# Side-chain replacements in a nanobody against a copper resistance protein

The starting design was a 119-residue nanobody (VHH) modelled against a copper resistance protein from Mesorhizobium tamadayense, or possibly one domain of it. All structures and binding outcomes here were computed, and none was tested experimentally.

Target: MRVDLSTEQVKAGDVTFNVTNTSRTLAHEFVVVRSDKPIGALHYNEHEKEVEESALEVVNEIEDIEPGKSGTLTVKLEPGSYILLCNKAGHFKLGMVNHIAVTN

Starting design: QVQLQESGGGLVQAGGSLRLSCAASGITLSKYFNAWYRQTPGKQRERIAIISPAGRTKYVDSVKGRFTISRDDAKNTMYLQMNSLIPEDTAVYYCNLVNIRRGRKNEFWGRGTQVTVSS

This is the structural model for those sequences.
Amino acid sequence: MRVDLSTEQVKAGDVTFNVTNTSRTLAHEFVVVRSDKPIGALHYNEHEKEVEESALEVVNEIEDIEPGKSGTLTVKLEPGSYILLCNKAGHFKLGMVNHIAVTN
Amino acid sequence: QVQLQESGGGLVQAGGSLRLSCAASGITLSKYFNAWYRQTPGKQRERIAIISPAGRTKYVDSVKGRFTISRDDAKNTMYLQMNSLIPEDTAVYYCNLVNIRRGRKNEFWGRGTQVTVSS
């Protein structure tokens, strides 16, 4: 499981994410987090098998992208480091996470 | 000035229901994670339900299927519907708001409302 990006950085301002779920069976979500922390430093709730979003600077999200479907999210991003993840139970630990840099 | 006021607590027989409310002023609930916590004497405060800004809900196992958190954005009020109550649900219930903006944690608490479930 992966979050594959078309680019590793984007310019600050209104950023549109076009997100496609290529799984045949699994729903996913797309959560945009402002953070420069390593992936392993995020607070993880072992019982719920998800990162604790209330402990993160969550900018916005697409809550549910059904198998084979796409979603679009436009958010205003300031320059900085961002983490993009799926927080469906277990998916973060299986590798549904990536980084993107937002530059001037 | 941010204020959170819980209401709807009280005495109820086992098997009964209560609905708790958390009315907010000076703050917009939908910009925060909203949660219900409860505390019995001598124990740590426990988060039992949470609703995200987007409306996603999570519960601890001990209340799943019996309790429902919800938010009415027009009234700026969060609720906890508590069904099938048992004596172990006896506690002070608190509403909580939290978010992180520009690296700073912003957290607010209500003063609590007592729920007592008699056998």

Numbering runs sequentially along each chain, not by an antibody scheme. Residues belong to the nanobody unless labelled as the target's.

The nanobody sat on an acidic surface made mostly of loops. In CDR1, F33 rested against target E53 and S54. In CDR2, A54 lay against target E61, R56 formed salt bridges with target E29, E50 and E53, and K58 paired with target E50. Framework R47 engaged target E52 and S54, while D61 hydrogen-bonded to target H47. In CDR3, I100 covered target A55, L56 and E57, and R102 and G103 made backbone hydrogen bonds with target E57.

Each step was made on the running best and compared with it.

## 1. I50V+I100V

The predicted effect of I50V+I100V was weaker binding. CDR2 residue I50 had grazed target E52 and S54, whereas valine made no lasting contact. V100 still lay against target A55, L56 and E57. Each replacement removed a carbon and may have loosened the fit, but their effects could not be separated. The starting design was retained.

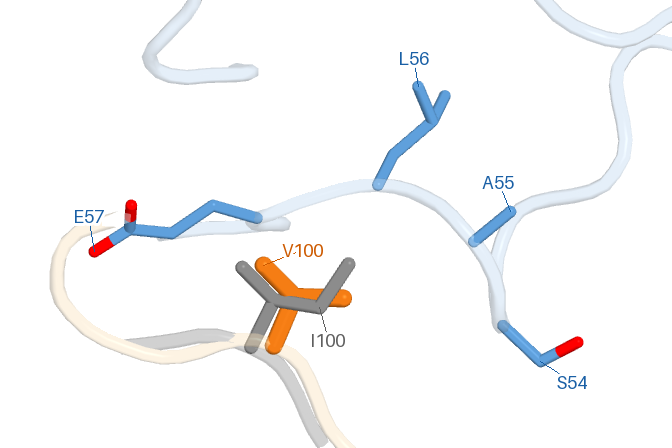
I100V beside target S54, A55, L56 and E57, with the old side chain gray, the new one orange and target residues blue. Throughout, dashed lines are the polar contacts of just the one model drawn; the text counts only contacts that most of the models share.

## 2. R102S

Taken on its own, R102S appeared neutral for predicted binding and was not kept. The arginine had bridged to target E78 while lying near the positive target R34. Serine gave up both attraction and repulsion, which may have offset each other, and preserved the backbone bond to target E57. Elsewhere, R47 lost its hydrogen bond to target S54.

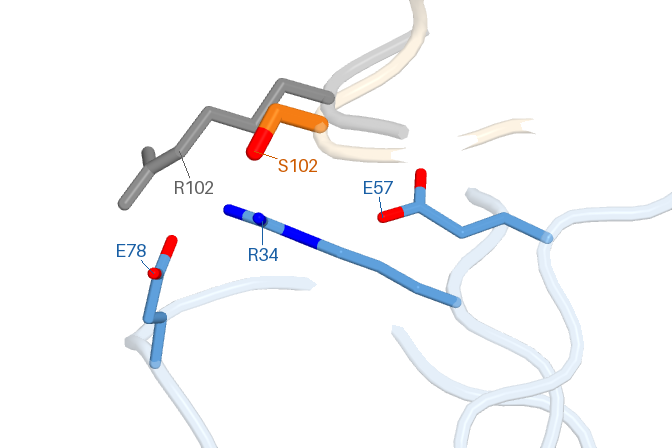
R102S with target R34, E57 and E78.

## 3. G103A

For G103A, the computed call was far worse, and glycine stayed. G103 had made a backbone hydrogen bond with target E57, but the alanine variant could not be placed reliably on the target. The loop may need a backbone conformation that glycine adopts most easily, or may lack room for a methyl group.

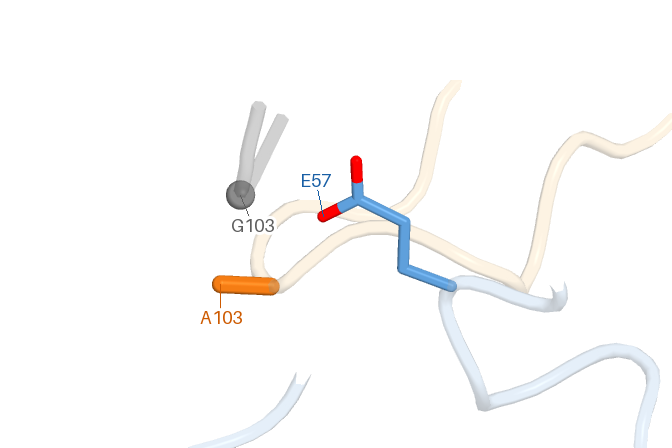
G103A near target E57, with the variant laid onto the earlier design's pose.

## 4. Y59R+R102F

The predicted effect of Y59R+R102F on binding was neutral, and the pair was dropped. Y59 in CDR2 had only brushed target E48, and arginine found no stable partner there despite its complementary charge. F102 lost the salt bridge to target E78 and the repulsion from target R34 but, like serine, held the backbone bond to target E57.

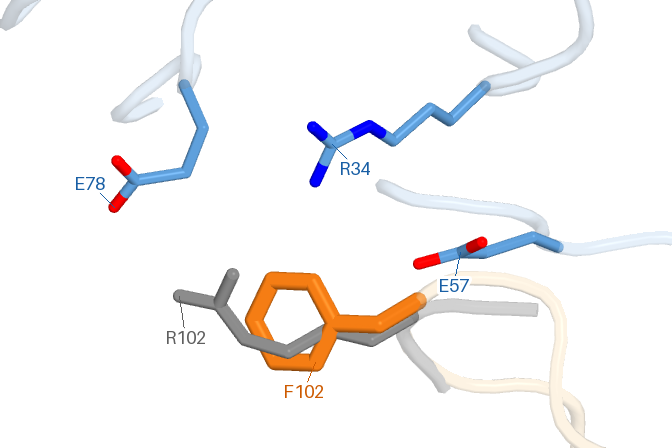
R102F with target R34, E57 and E78.

## 5. K58Y+Y59N

K58Y+Y59N was expected to make binding much weaker and was discarded. K58 had lain along target E50 and paired with its charge, while Y59 was marginal to the interface. The variant gave no trustworthy binding arrangement. Removing the lysine's charge was a plausible cause, although asparagine could also have disturbed CDR2.

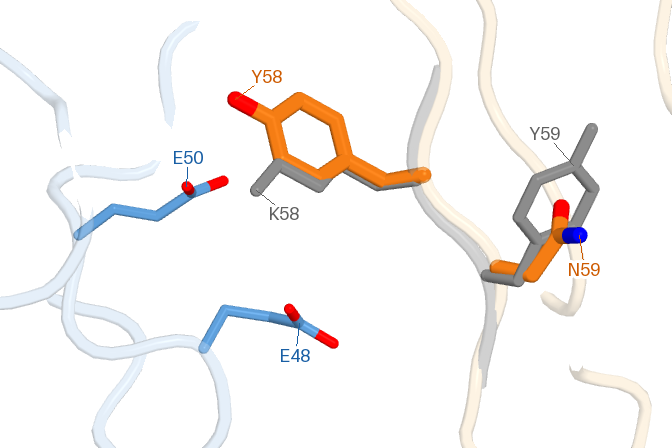
K58Y+Y59N near target E48 and E50, with the variant laid onto the earlier design's pose.

## 6. A54T+R101I

Taken together, A54T+R101I appeared to favor modelled binding and became the running best. Alanine had simply rested against target E61, a strand residue, whereas threonine brought a hydroxyl and hydrogen-bonded to it. Position 101 in CDR3 only skimmed target E57 before and after. The new bond offered the more visible explanation, but neither replacement was tested alone.

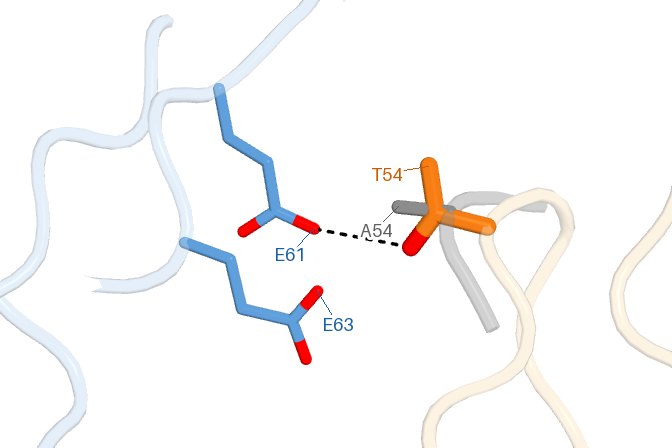
A54T with target E61 and E63.

## 7. R102Y

For R102Y, the computed call was no difference, so arginine remained. The tyrosine ring settled against target R34 and E78, replacing the charge interactions, and the backbone bond to target E57 persisted. The added packing apparently offered no net advantage.

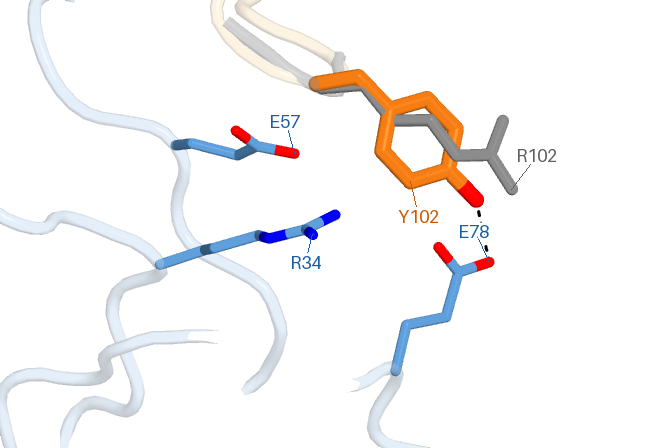
R102Y with target R34, E57 and E78.

## 8. R56K

The predicted effect of R56K on binding was favorable, and it was carried forward. In the running best, R56 had bridged to target E29, E53 and E63. Lysine kept the pairings with target E29 and E53, reached target E61 and lay against target E63. Its compact charged tip may have fitted this glutamate cluster better than arginine's broad one, even though framework D61 now approached the similarly charged target E48.

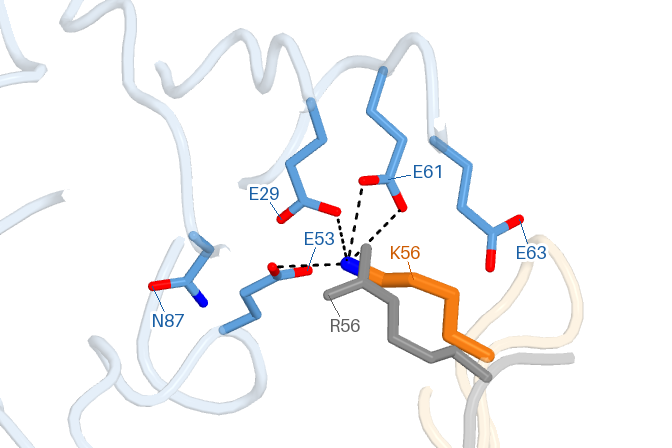
R56K with target E29, E53, E61, E63 and N87.

## 9. R104I

R104I was expected to leave binding neither stronger nor weaker and was not adopted. Neither side chain at this CDR3 position kept contact with the target, which probably explained why trading a charge for a hydrophobic group mattered so little.

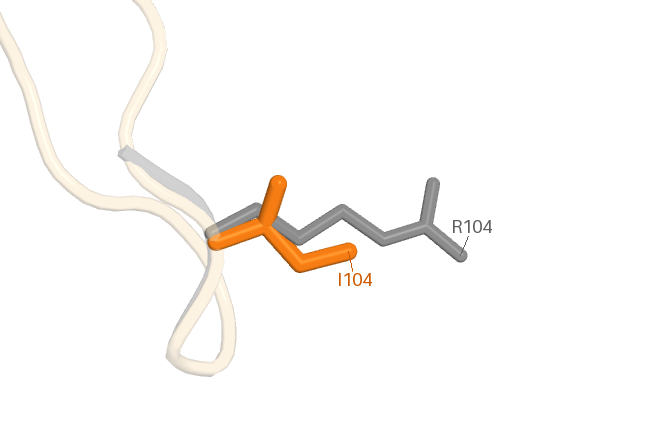
R104I, with no target residue close enough to be drawn.

## 10. R102G

Taken on its own, R102G appeared neutral for modelled binding and was set aside. Removing the side chain ended the interactions with target R34 and E78, yet the backbone bond to target E57 survived. With serine, phenylalanine and tyrosine also tolerated, the position seemed to contribute chiefly through its main chain.

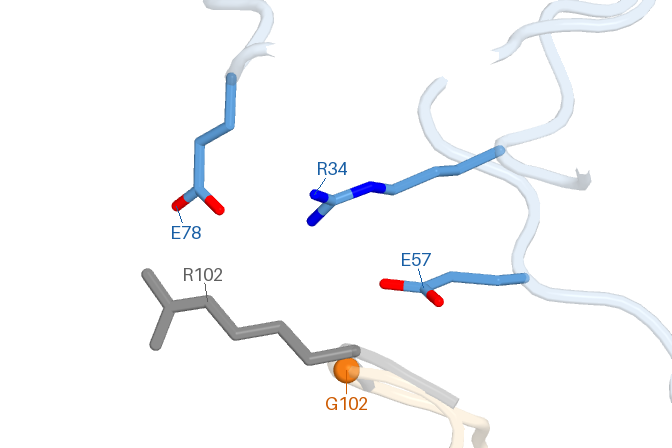
R102G with target R34, E57 and E78.

## 11. I101N

For I101N, the computed call was no difference, and isoleucine stayed. Both residues made only glancing contact with target E57. Tolerance of a polar side chain suggested that the gain in step 6 had not depended on hydrophobicity here, although removing the arginine could still have contributed.

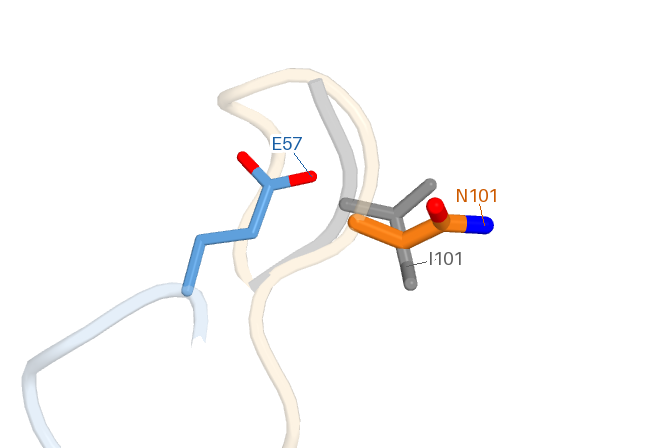
I101N with target E57.

## 12. S52K

The predicted effect of S52K on binding was favorable, giving a new running best. This CDR2 serine had made no lasting contact, whereas the longer, positive lysine formed salt bridges with target E53, E61 and E63. Its neighbors adjusted: T54 moved its hydrogen bond from target E61 to E63 and nestled against both, while K56 lost its bridges to target E29 and E53. A charge well placed within the cluster apparently outweighed those losses.

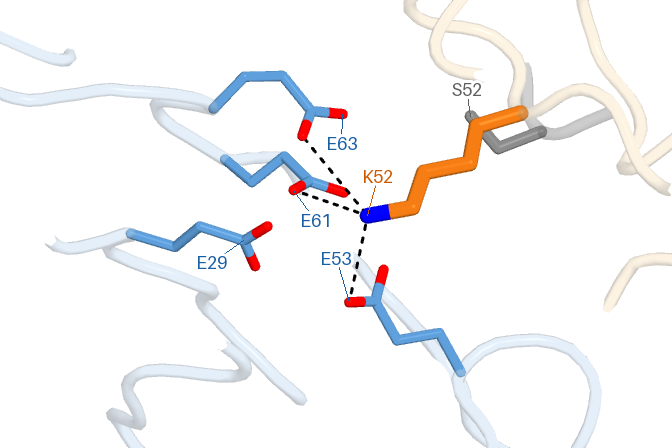
S52K with target E29, E53, E61 and E63.

## 13. K52L+K56R

The expected effect of K52L+K56R was much weaker binding, and both lysines were retained. Leucine forfeited the salt bridges of K52 and only grazed target E53 and E61. K56 had rested on target E63, close to the positive target K88, while arginine paired with target E29. That bridge apparently could not compensate, although the pair also undid step 8, so the loss could not be assigned to leucine alone.

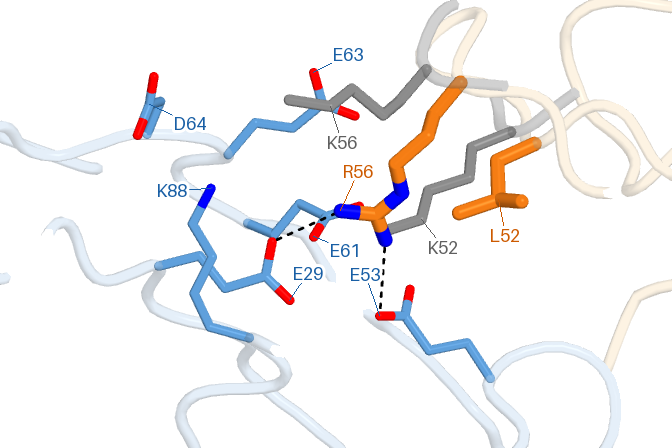
K52L+K56R with target E29, E53, E61, E63, D64 and K88.

## 14. K52P+I101L

Taken together, K52P+I101L appeared to disfavor modelled binding strongly and was rejected. Proline lost the bridges to target E53, E61 and E63 and made no persistent contact. T54 left target E63 and returned to hydrogen-bonding with target E61. L101 remained peripheral to target E57, so position 52 was the likelier cause, through lost charge and perhaps a constrained backbone.

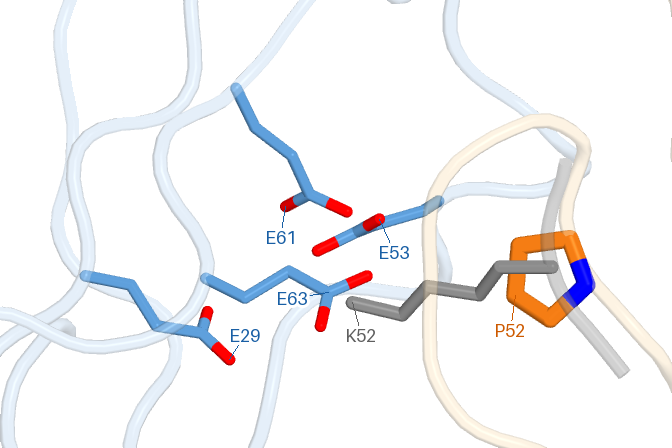
K52P with target E29, E53, E61 and E63.

## 15. F33R

For F33R, the computed call was far worse, and phenylalanine stayed. The ring had lain against target E53, S54 and V58, but arginine touched only target S54 and formed no salt bridge. The hydrogen bonds from R47 to target S54 and from D61 to target H47 also disappeared. Despite the acidic surroundings, this site seemed to need a broad nonpolar face more than a charge.

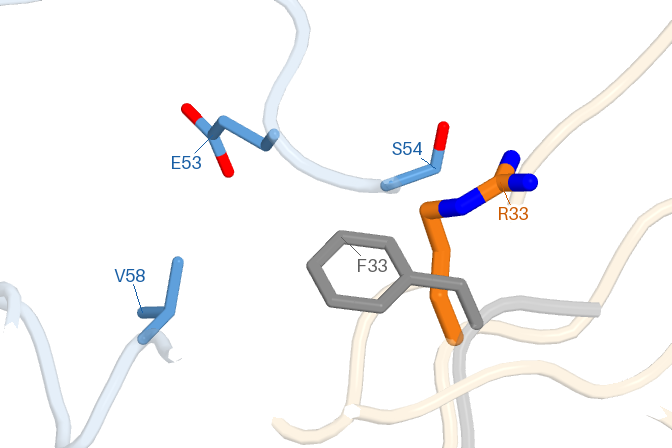
F33R with target E53, S54 and V58.

## 16. K58Y+I100R

The predicted effect of K58Y+I100R on binding was detrimental, and neither replacement was kept. Tyrosine leaned against target E48 and E50 but exchanged the salt bridge to target E50 for a hydrogen bond. R100 still covered target A55, L56 and E57 and added a hydrogen bond to the backbone of target A55. The contacts alone did not explain the decline. The lost ion pair, or a charge on a partly nonpolar patch, may have been responsible.

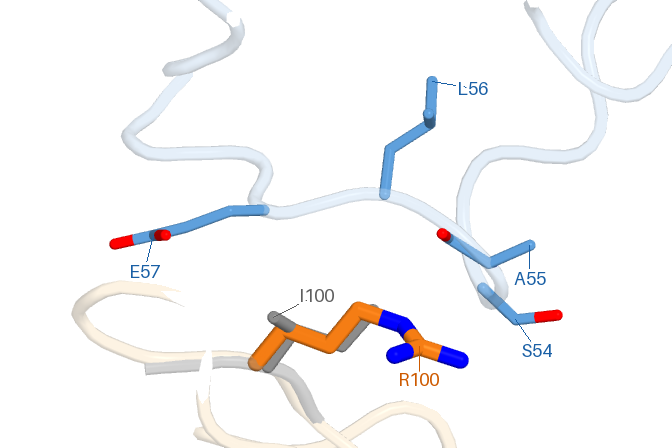
I100R with target S54, A55, L56 and E57.

## 17. I50T

I50T was expected to make binding neither stronger nor weaker and was not adopted. Threonine lost the faint contacts with target E52 and S54. Elsewhere, K52 settled against target E53 and V98 against target S54, while D61 lost its bond to target H47. Tolerance of a smaller residue here hinted that I100V had been the costlier part of step 1, although the backgrounds differed.

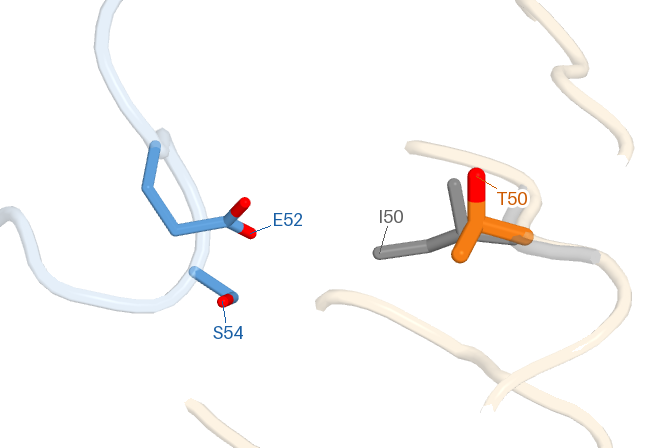
I50T with target E52 and S54.

## The resulting design and the target's preferences

The best design came from step 12 and carried S52K+A54T+R56K+R101I. Its predicted binding was far better than that of the starting design, and its interface was modelled with confidence.

Final design: QVQLQESGGGLVQAGGSLRLSCAASGITLSKYFNAWYRQTPGKQRERIAIIKPTGKTKYVDSVKGRFTISRDDAKNTMYLQMNSLIPEDTAVYYCNLVNIIRGRKNEFWGRGTQVTVSS

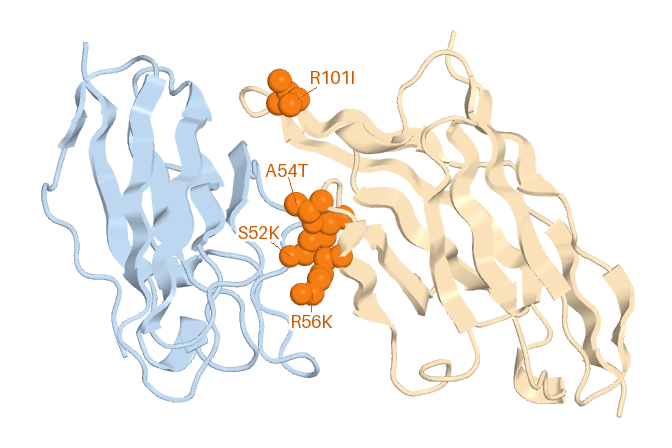
The whole final complex, with the target pale blue, the nanobody pale orange and side chains differing from the start as orange spheres.

The predictions favored precisely placed positive charge in CDR2: lysine at 52 among target E53, E61 and E63, and lysine over arginine at 56. Threonine at 54 supplied a hydrogen bond to the same cluster, though its benefit was never isolated. They also favored retaining the aromatic F33 against target E53, S54 and V58, and glycine at 103 beside target E57.

K58 opposite target E50 and I100 over target A55, L56 and E57 appeared worth keeping, with the caveat that both were replaced only alongside other residues. Framework R47 and D61 contributed polar contacts but were never varied. Positions 50, 101, 102 and 104 were comparatively tolerant, and every replacement at 102 preserved its backbone bond to target E57.

The predictions argued against removing the charge at 52, enlarging G103, or adding arginine merely because the target is acidic, especially in place of a packed nonpolar side chain.